Side-chain substitutions in a minibinder against a dUTPase

The target was deoxyuridine 5'-triphosphate nucleotidohydrolase (dUTPase) from Dinothrombium tinctorium.

Target sequence: MSLKPILKVKKITENAHLPQKCTEFSAGFDLFSAYDYVVNPKTRILIKTDLQFEFPENCYGRIAPRSSLASKFSIDIGAGVIDADFRGNVCVVFINNGKKKFDVKKGMRIAQIICEKYESPQIVEVDCLNKTERNEQGFGSTGL

Starting binder sequence: GSAEYDALVAEYKPILEEFIAALKKDAGDPLVKEMLDILEKYGKEVTKENLEEVLAKLPAVGYQPDFPAEKYEDVYDRLVDVIDKILDQ

The two are predicted to dock like this:
Amino acid sequence: MSLKPILKVKKITENAHLPQKCTEFSAGFDLFSAYDYVVNPKTRILIKTDLQFEFPENCYGRIAPRSSLASKFSIDIGAGVIDADFRGNVCVVFINNGKKKFDVKKGMRIAQIICEKYESPQIVEVDCLNKTERNEQGFGSTGL
Amino acid sequence: GSAEYDALVAEYKPILEEFIAALKKDAGDPLVKEMLDILEKYGKEVTKENLEEVLAKLPAVGYQPDFPAEKYEDVYDRLVDVIDKILDQ
Repeated sequence: MSLKPILKVKKITENAHLPQKCTEFSAGFDLFSAYDYVVNPKTRILIKTDLQFEFPENCYGRIAPRSSLASKFSIDIGAGVIDADFRGNVCVVFINNGKKKFDVKKGMRIAQIICEKYESPQIVEVDCLNKTERNEQGFGSTGL
Repeated sequence: GSAEYDALVAEYKPILEEFIAALKKDAGDPLVKEMLDILEKYGKEVTKENLEEVLAKLPAVGYQPDFPAEKYEDVYDRLVDVIDKILDQ
């Protein structure tokens, strides 16, 4: 019996590449493009991974940018929450914030996915909250 | 200015030649060969259009899972940085 949680992954087509950790300590797993795209400056596209996921219990998927693509090529990721019950083709909202077009080729790394634990609490409206030392102070706390 | 542009082009050329020379040593690898071909096709004539093609096409190879990125990371990063500076002129 494995003590490590399992991310179950199904390929929709032979174009899909299983998620892959970059290093042992990386929080995320690389996601790969299943197709070719050209992303014009200041636009966004939907990149298919051709993967379906079943996340570990009490987890969802968060799609995040790769730091080198963000820092060197102005690539960002839109949306990014993959709900625990979603069984569709996982797609990446790939945003080119740069001034130049960007080629995406089948099989290249385009983003990462992180399995994140989450709570789904009952929402209860109250008249009062318990007081804390911080209480209402935030965002520099002394500004008007 | 034209002096700043000329200085950046002068910085670019030796970085390009260093990268090309390194890629040639491993050109038996199809991904390394593909990156070399991009640089030879678009990198040698310094125009806005050509350098934009380099920036558009290099990551499509460099982010392939089997590309030996760690071997070229330093020269790759220096090339991308200087291209960005040229294109911002």

All structures and effects on binding described here were predicted by computation, and none was measured.

The first mutant was K57Y+V80L. In the binder, K57 of helix 3 formed a salt bridge with target D103, and V80 of helix 4 rested against target F73. The pair was predicted to weaken binding greatly, and no reliable bound arrangement emerged. Losing the charge pair or crowding F73 could have been responsible, but the two effects were not separated.

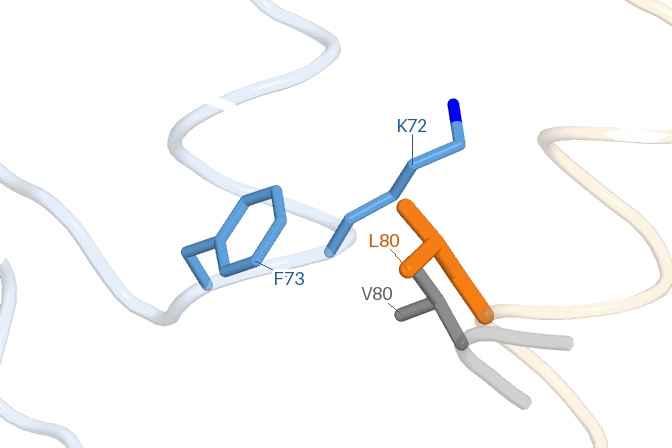
V80L beside target K72 and F73, with the old side chain in gray, the new one in orange and target residues in blue. Dashes in these pictures mark polar contacts in a single prediction; the text goes by what most predictions agree on, which may be fewer bonds.

A56L enlarged a helix 3 alanine that lay against target K101 and shared a backbone hydrogen bond with target D103. Binding was predicted to weaken, and the binder could not be placed with confidence. Where two backbones approach this closely, there may be little room for leucine.

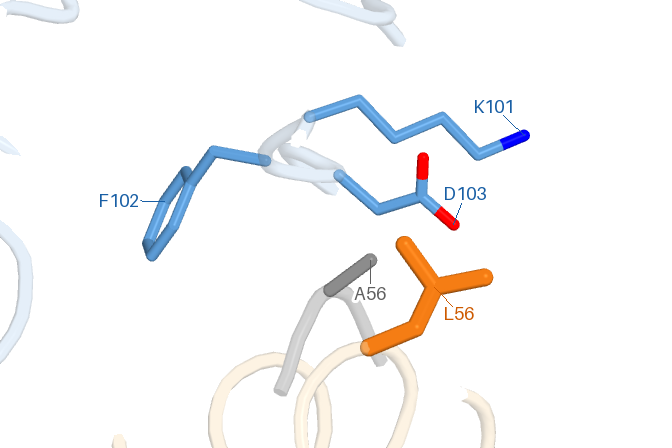
A56L with target K101, F102 and D103.

E53R reversed the charge of a helix 3 glutamate that formed a salt bridge with target K101. The prediction was weaker binding, with an uncertain docking position. Arginine probably turned an attraction to the lysine into a repulsion.

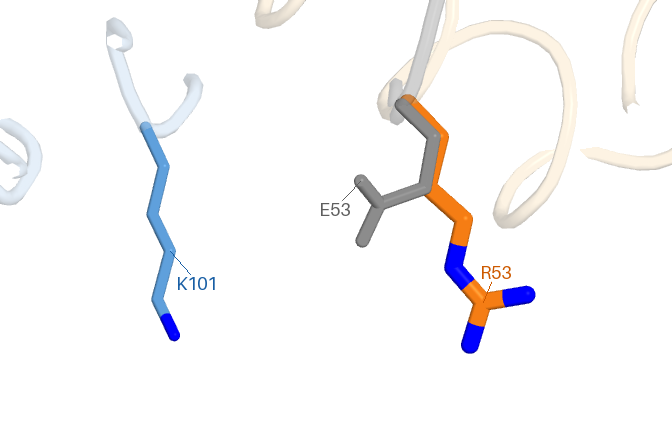
E53R with target K101.

A56W+A60I replaced two helix 3 alanines, the first beside target K101 and D103 and the second against target D103 and K105. Predicted binding weakened sharply, and no dependable complex was obtained. The added bulk may have held the helix off the target, though neither substitution could be blamed individually.

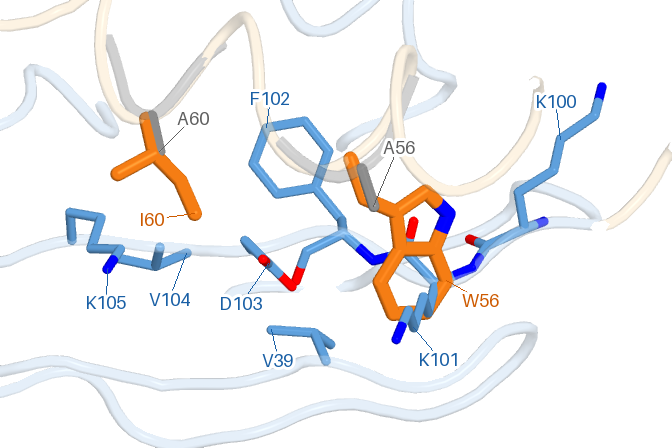
A56W+A60I laid onto the earlier design's pose, with target K101, D103 and K105 among the residues drawn.

Q64G removed the side chain of a binder loop residue that touched target M108, hydrogen-bonded to the backbone of target K106, and bonded through its own backbone to target R109. This was predicted to weaken binding. The binder's placement was unclear, but lost side-chain contacts offered a plausible explanation.

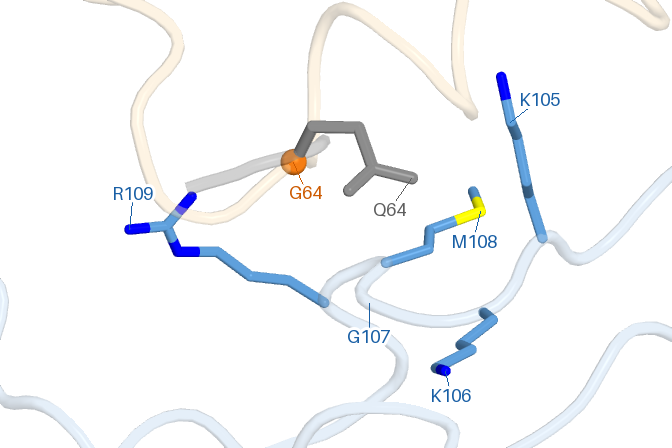
Q64G with target K106, M108 and R109.

P65G changed the next loop residue, a proline resting on target F32. Modelled binding became far weaker, with no well-defined complex. Glycine probably gave up both the contact with the aromatic ring and the stiffness that proline lends a loop.

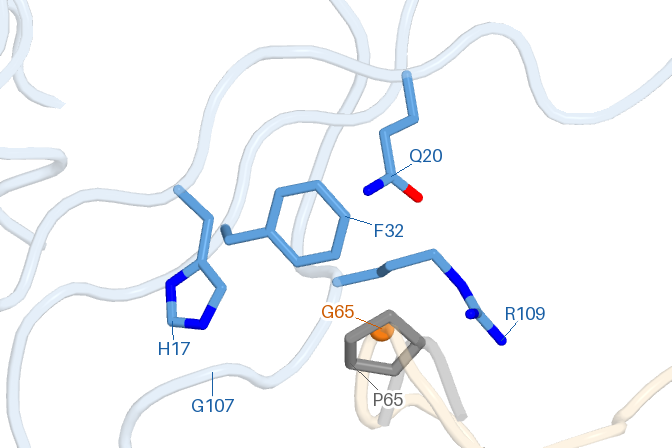
P65G with target H17, F32 and G107.

L55Y, again made on the starting design, replaced a helix 3 leucine that leaned on target K100. It was predicted to strengthen binding, and this mutant became the running best. Tyrosine kept the K100 contact, reached target F73 and hydrogen-bonded to the backbone of target K72. A ring tipped with a hydroxyl can combine nonpolar packing with a polar anchor, which apparently outweighed the loss of binder E52's contact with target K100 and binder D88's salt bridge with target K99.

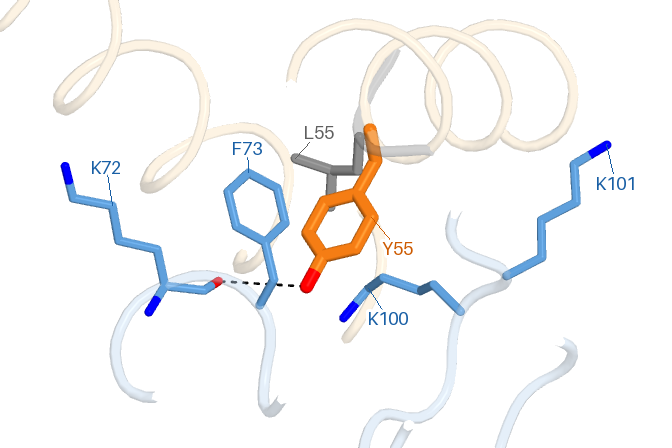
L55Y with target K72, F73 and K100.

Y55V exchanged that tyrosine, with its contacts to target K72, F73 and K100, for a short branched residue. Predicted binding weakened. Valine still touched F73 and K100 but made no bond to K72, suggesting that the hydroxyl's reach mattered. Binder D88 also lost a salt bridge it had by then formed with target K100, and binder K57 came near the like charge of target K101.

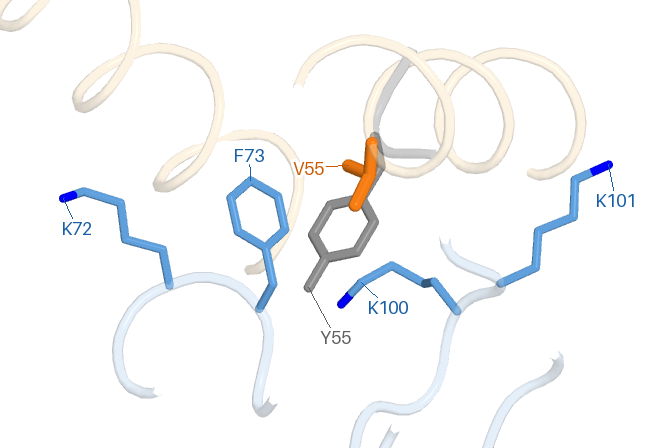
Y55V with target K72, F73 and K100.

Q64G was then made on the running best carrying Y55, where the glutamine still engaged target K106, M108 and R109. It was again predicted to weaken binding. Glycine retained only the backbone bond to R109, while binder A60 lost its packing against target D103 and binder Y63 its packing against R109. The glutamine therefore seemed to help seat its neighbors as well.

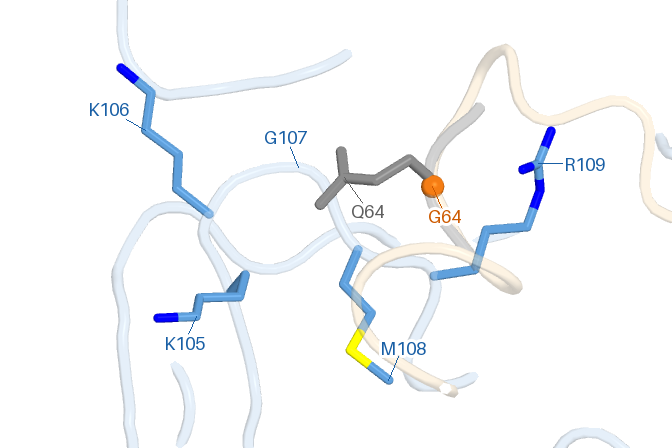
Q64G in the Y55 design, with target K106, M108 and R109.

P65A put alanine in place of the loop proline on target F32. Binding was predicted to strengthen, and A65 joined Y55 in the running best. Alanine kept the F32 contact, added target H17 and formed a backbone hydrogen bond with target G107. Unlike proline, it has a backbone NH to donate. Glycine has one too, so alanine's advantage probably also depended on its methyl group and lower flexibility.

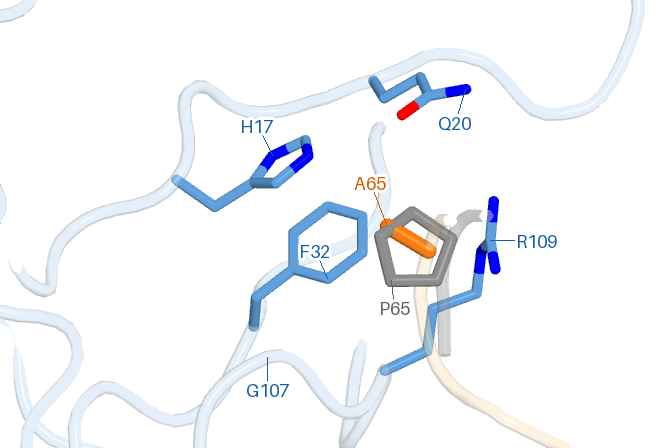
P65A with target H17, F32 and G107.

Y63Q+A65Q altered that alanine along with a helix 3 tyrosine, which lay among target R66, L69, M108 and R109, hydrogen-bonded to target S68 and shared a backbone bond with R109. The combination weakened predicted binding. Binder Q63 kept much of the packing and bonded to target R66 instead of S68, while binder Q65 lost target H17 and G107 but gained a backbone bond to R109. The new polar contacts apparently did not repay what was lost, though the cost could not be assigned to either position.

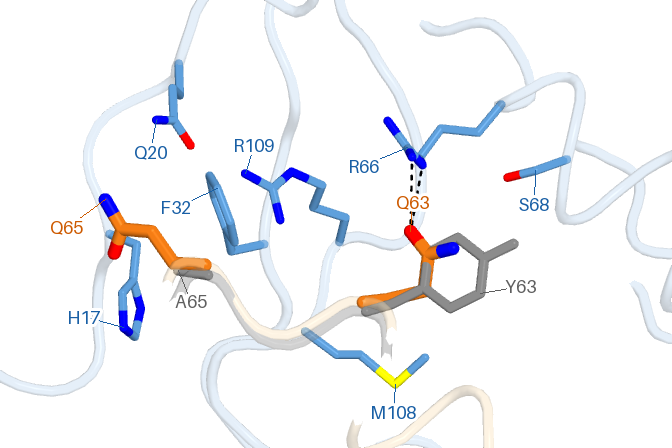
Y63Q+A65Q with target H17, F32, R66, S68 and R109.

D88W replaced a helix 4 aspartate that formed a salt bridge with target K100. A large weakening of binding was predicted. Tryptophan lay against target K99 and binder E52 regained its contact with K100, but binder D84 lost its own salt bridge to K100. This lysine-rich loop seemed better served by acidic partners than by a large ring.

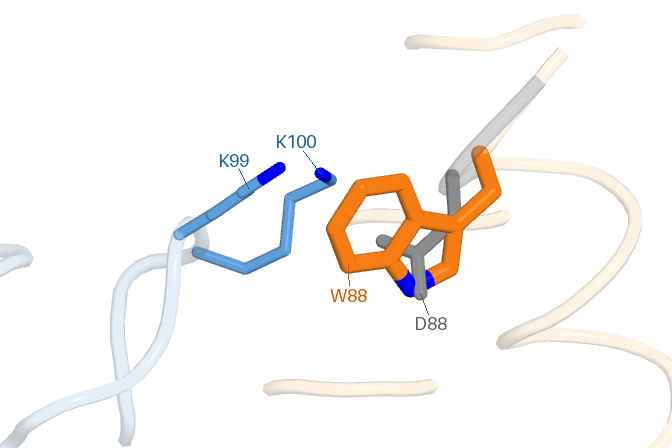
D88W with target K99 and K100.

A60S+Y76F added a hydroxyl in helix 3, where alanine touched target D103 and K105, and removed one in helix 4, where tyrosine touched target F73. Together they were predicted to strengthen binding, and both entered the running best. Each new residue kept the same partners, and binder Y63 gained packing against target S68. These contacts did not clearly explain the gain or show which substitution supplied it.

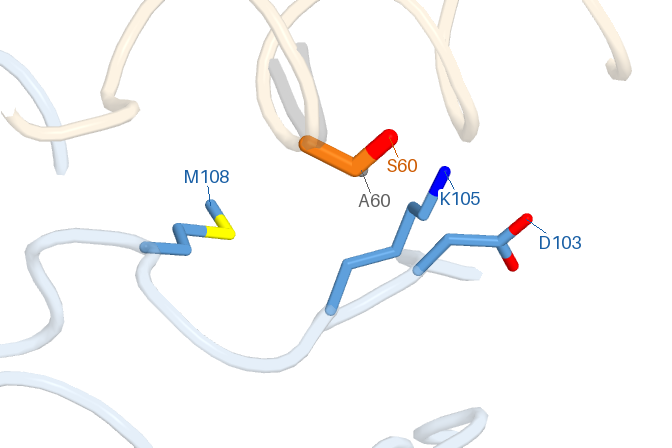
A60S with target D103, K105 and M108.

S60F placed an aromatic ring where the serine met target D103 and K105. Predicted binding weakened greatly, and the mutant had no trustworthy placement. A site that accepted alanine and serine was probably too tight and polar for phenylalanine.

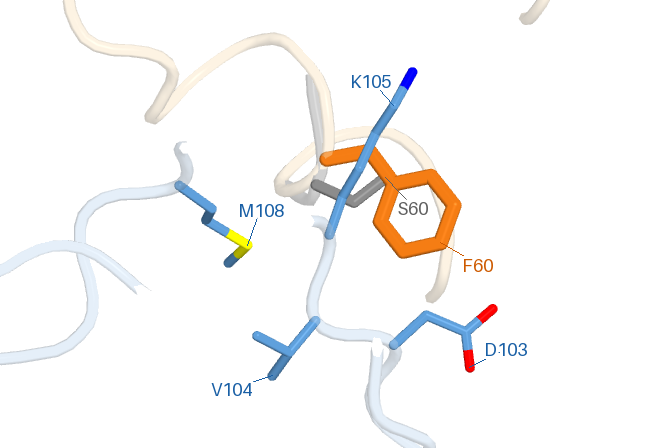
S60F with target D103, K105 and M108.

Y63S shortened the tyrosine that spanned target R66, S68, L69, M108 and R109. The mutant was predicted to bind far more weakly, and its position on the target was unresolved. Serine retains a hydroxyl, but presumably could neither carry it as far as S68 nor fill the ring's space.

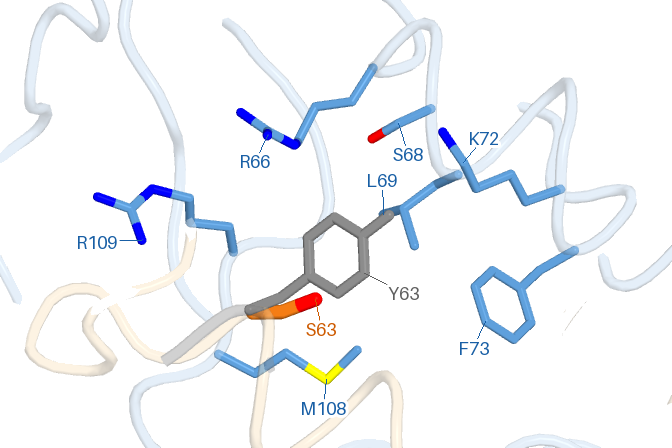
Y63S laid onto the earlier design's pose, with target R66, S68, L69, M108 and R109.

P59M+S60D changed a helix 3 proline nestled against target F73 and F102, and the serine beside target D103 and K105. The pair was predicted to weaken binding severely, leaving no convincing bound structure. Methionine may have fitted poorly against the rings, or aspartate may have been repelled by D103.

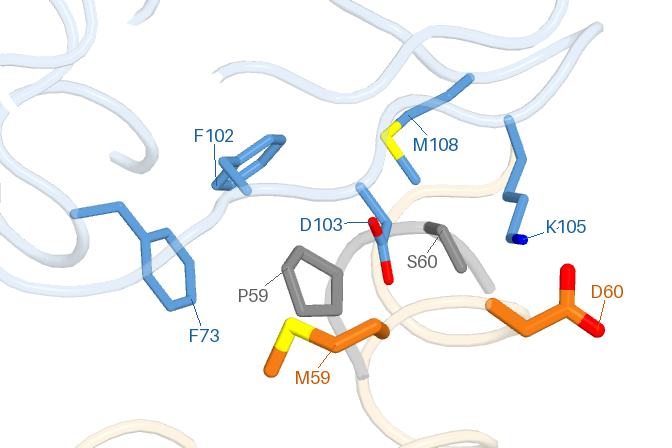
P59M+S60D with target F73, F102, D103 and K105.

A56H replaced the alanine that touched target K101 and bonded to the backbone of target D103. Predicted binding became much weaker. Histidine preserved those contacts and even added packing and a hydrogen bond with D103, but binder E53 lost its salt bridge to K101, while binder K57 was no longer close to that lysine. The contacts alone did not explain so large a drop. As with leucine, extra bulk may have disturbed the seating of the helix.

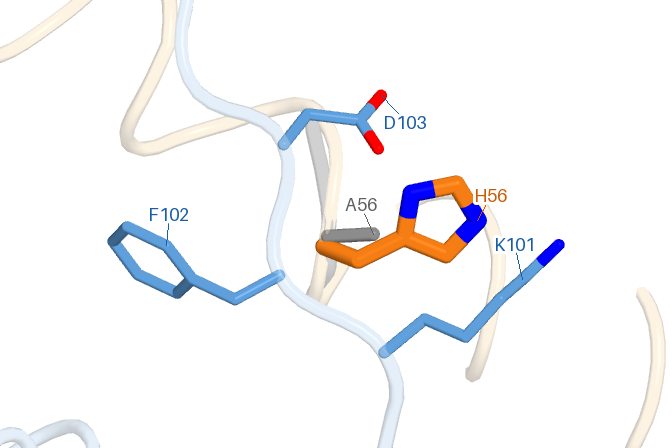
A56H with target K101, F102 and D103.

Y63F+A65L removed the hydroxyl from the tyrosine bonded to target S68 and enlarged the alanine beside target H17, F32 and G107. This was predicted to weaken binding greatly. Binder F63 lost the S68 hydrogen bond and the packing against target R66 and R109. Binder L65 touched target Q20 and F32 but gave up H17 and the G107 bond. Lost polar anchoring at either site could have contributed.

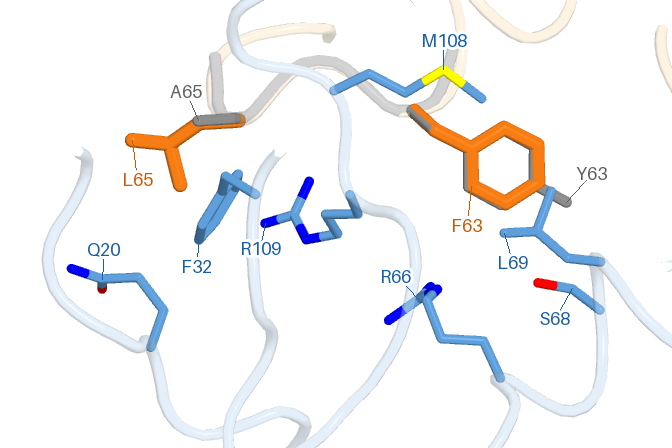
Y63F+A65L with target Q20, F32, R66, S68 and R109.

A65W changed only the loop alanine that contacted target H17, F32 and G107. Weaker binding was predicted. Tryptophan spread across target H17, Q20, F32 and R109, yet the G107 backbone bond disappeared, and binder Y63 lost its bond to target S68 while gaining contact with target F73. Broader packing apparently came at the price of well-placed hydrogen bonds.

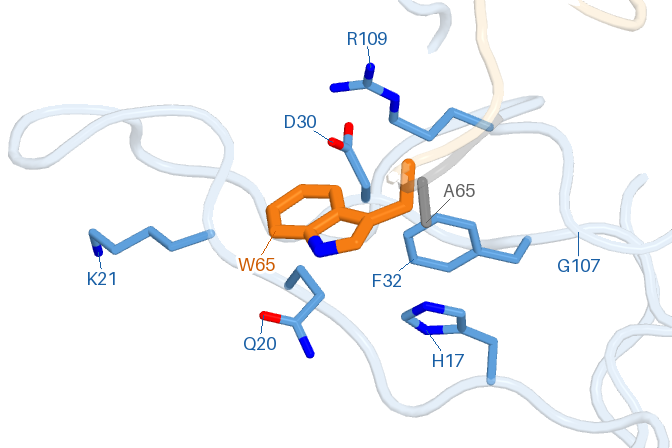
A65W with target H17, Q20, F32, G107 and R109.

The best design overall carried L55Y+A60S+P65A+Y76F. Its complex was modelled with confidence, and it was predicted to bind far more strongly than the starting design.

Final binder sequence: GSAEYDALVAEYKPILEEFIAALKKDAGDPLVKEMLDILEKYGKEVTKENLEEVYAKLPSVGYQADFPAEKYEDVFDRLVDVIDKILDQ

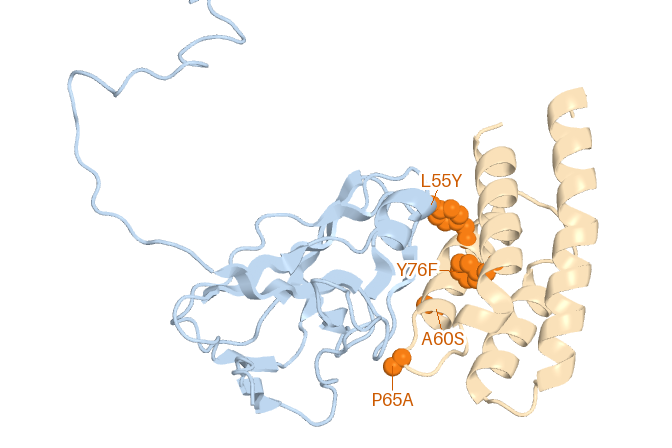
The whole final complex, with the target in pale blue, the binder in pale orange and the side chains that differ from the start as orange spheres.

The predictions favored tyrosines at binder positions 55 and 63, where ring packing came with hydrogen bonds to the target's K72 backbone and S68, respectively. They favored small residues where the chains ran close, with alanine at 56 and 65 and serine or alanine at 60, and they favored glutamine at 64 to reach the backbone of target K106. Binder P59, F76 and V80 gave target F73 a nonpolar surround, although none was varied alone, and S60 and F76 were supported only as a pair.

The target's lysines were best matched by acids, with binder E53 facing K101 and binder D84 and D88 facing K100. The final model also paired binder E34 with target K105 and binder D77 with target K72, neither of which was probed, and binder K57 with target D103. The changes to avoid, by these predictions, were bulk at 56, 60 or 65, glycine at 64 or 65, shortening either tyrosine, and giving up the acid at 53 or 88.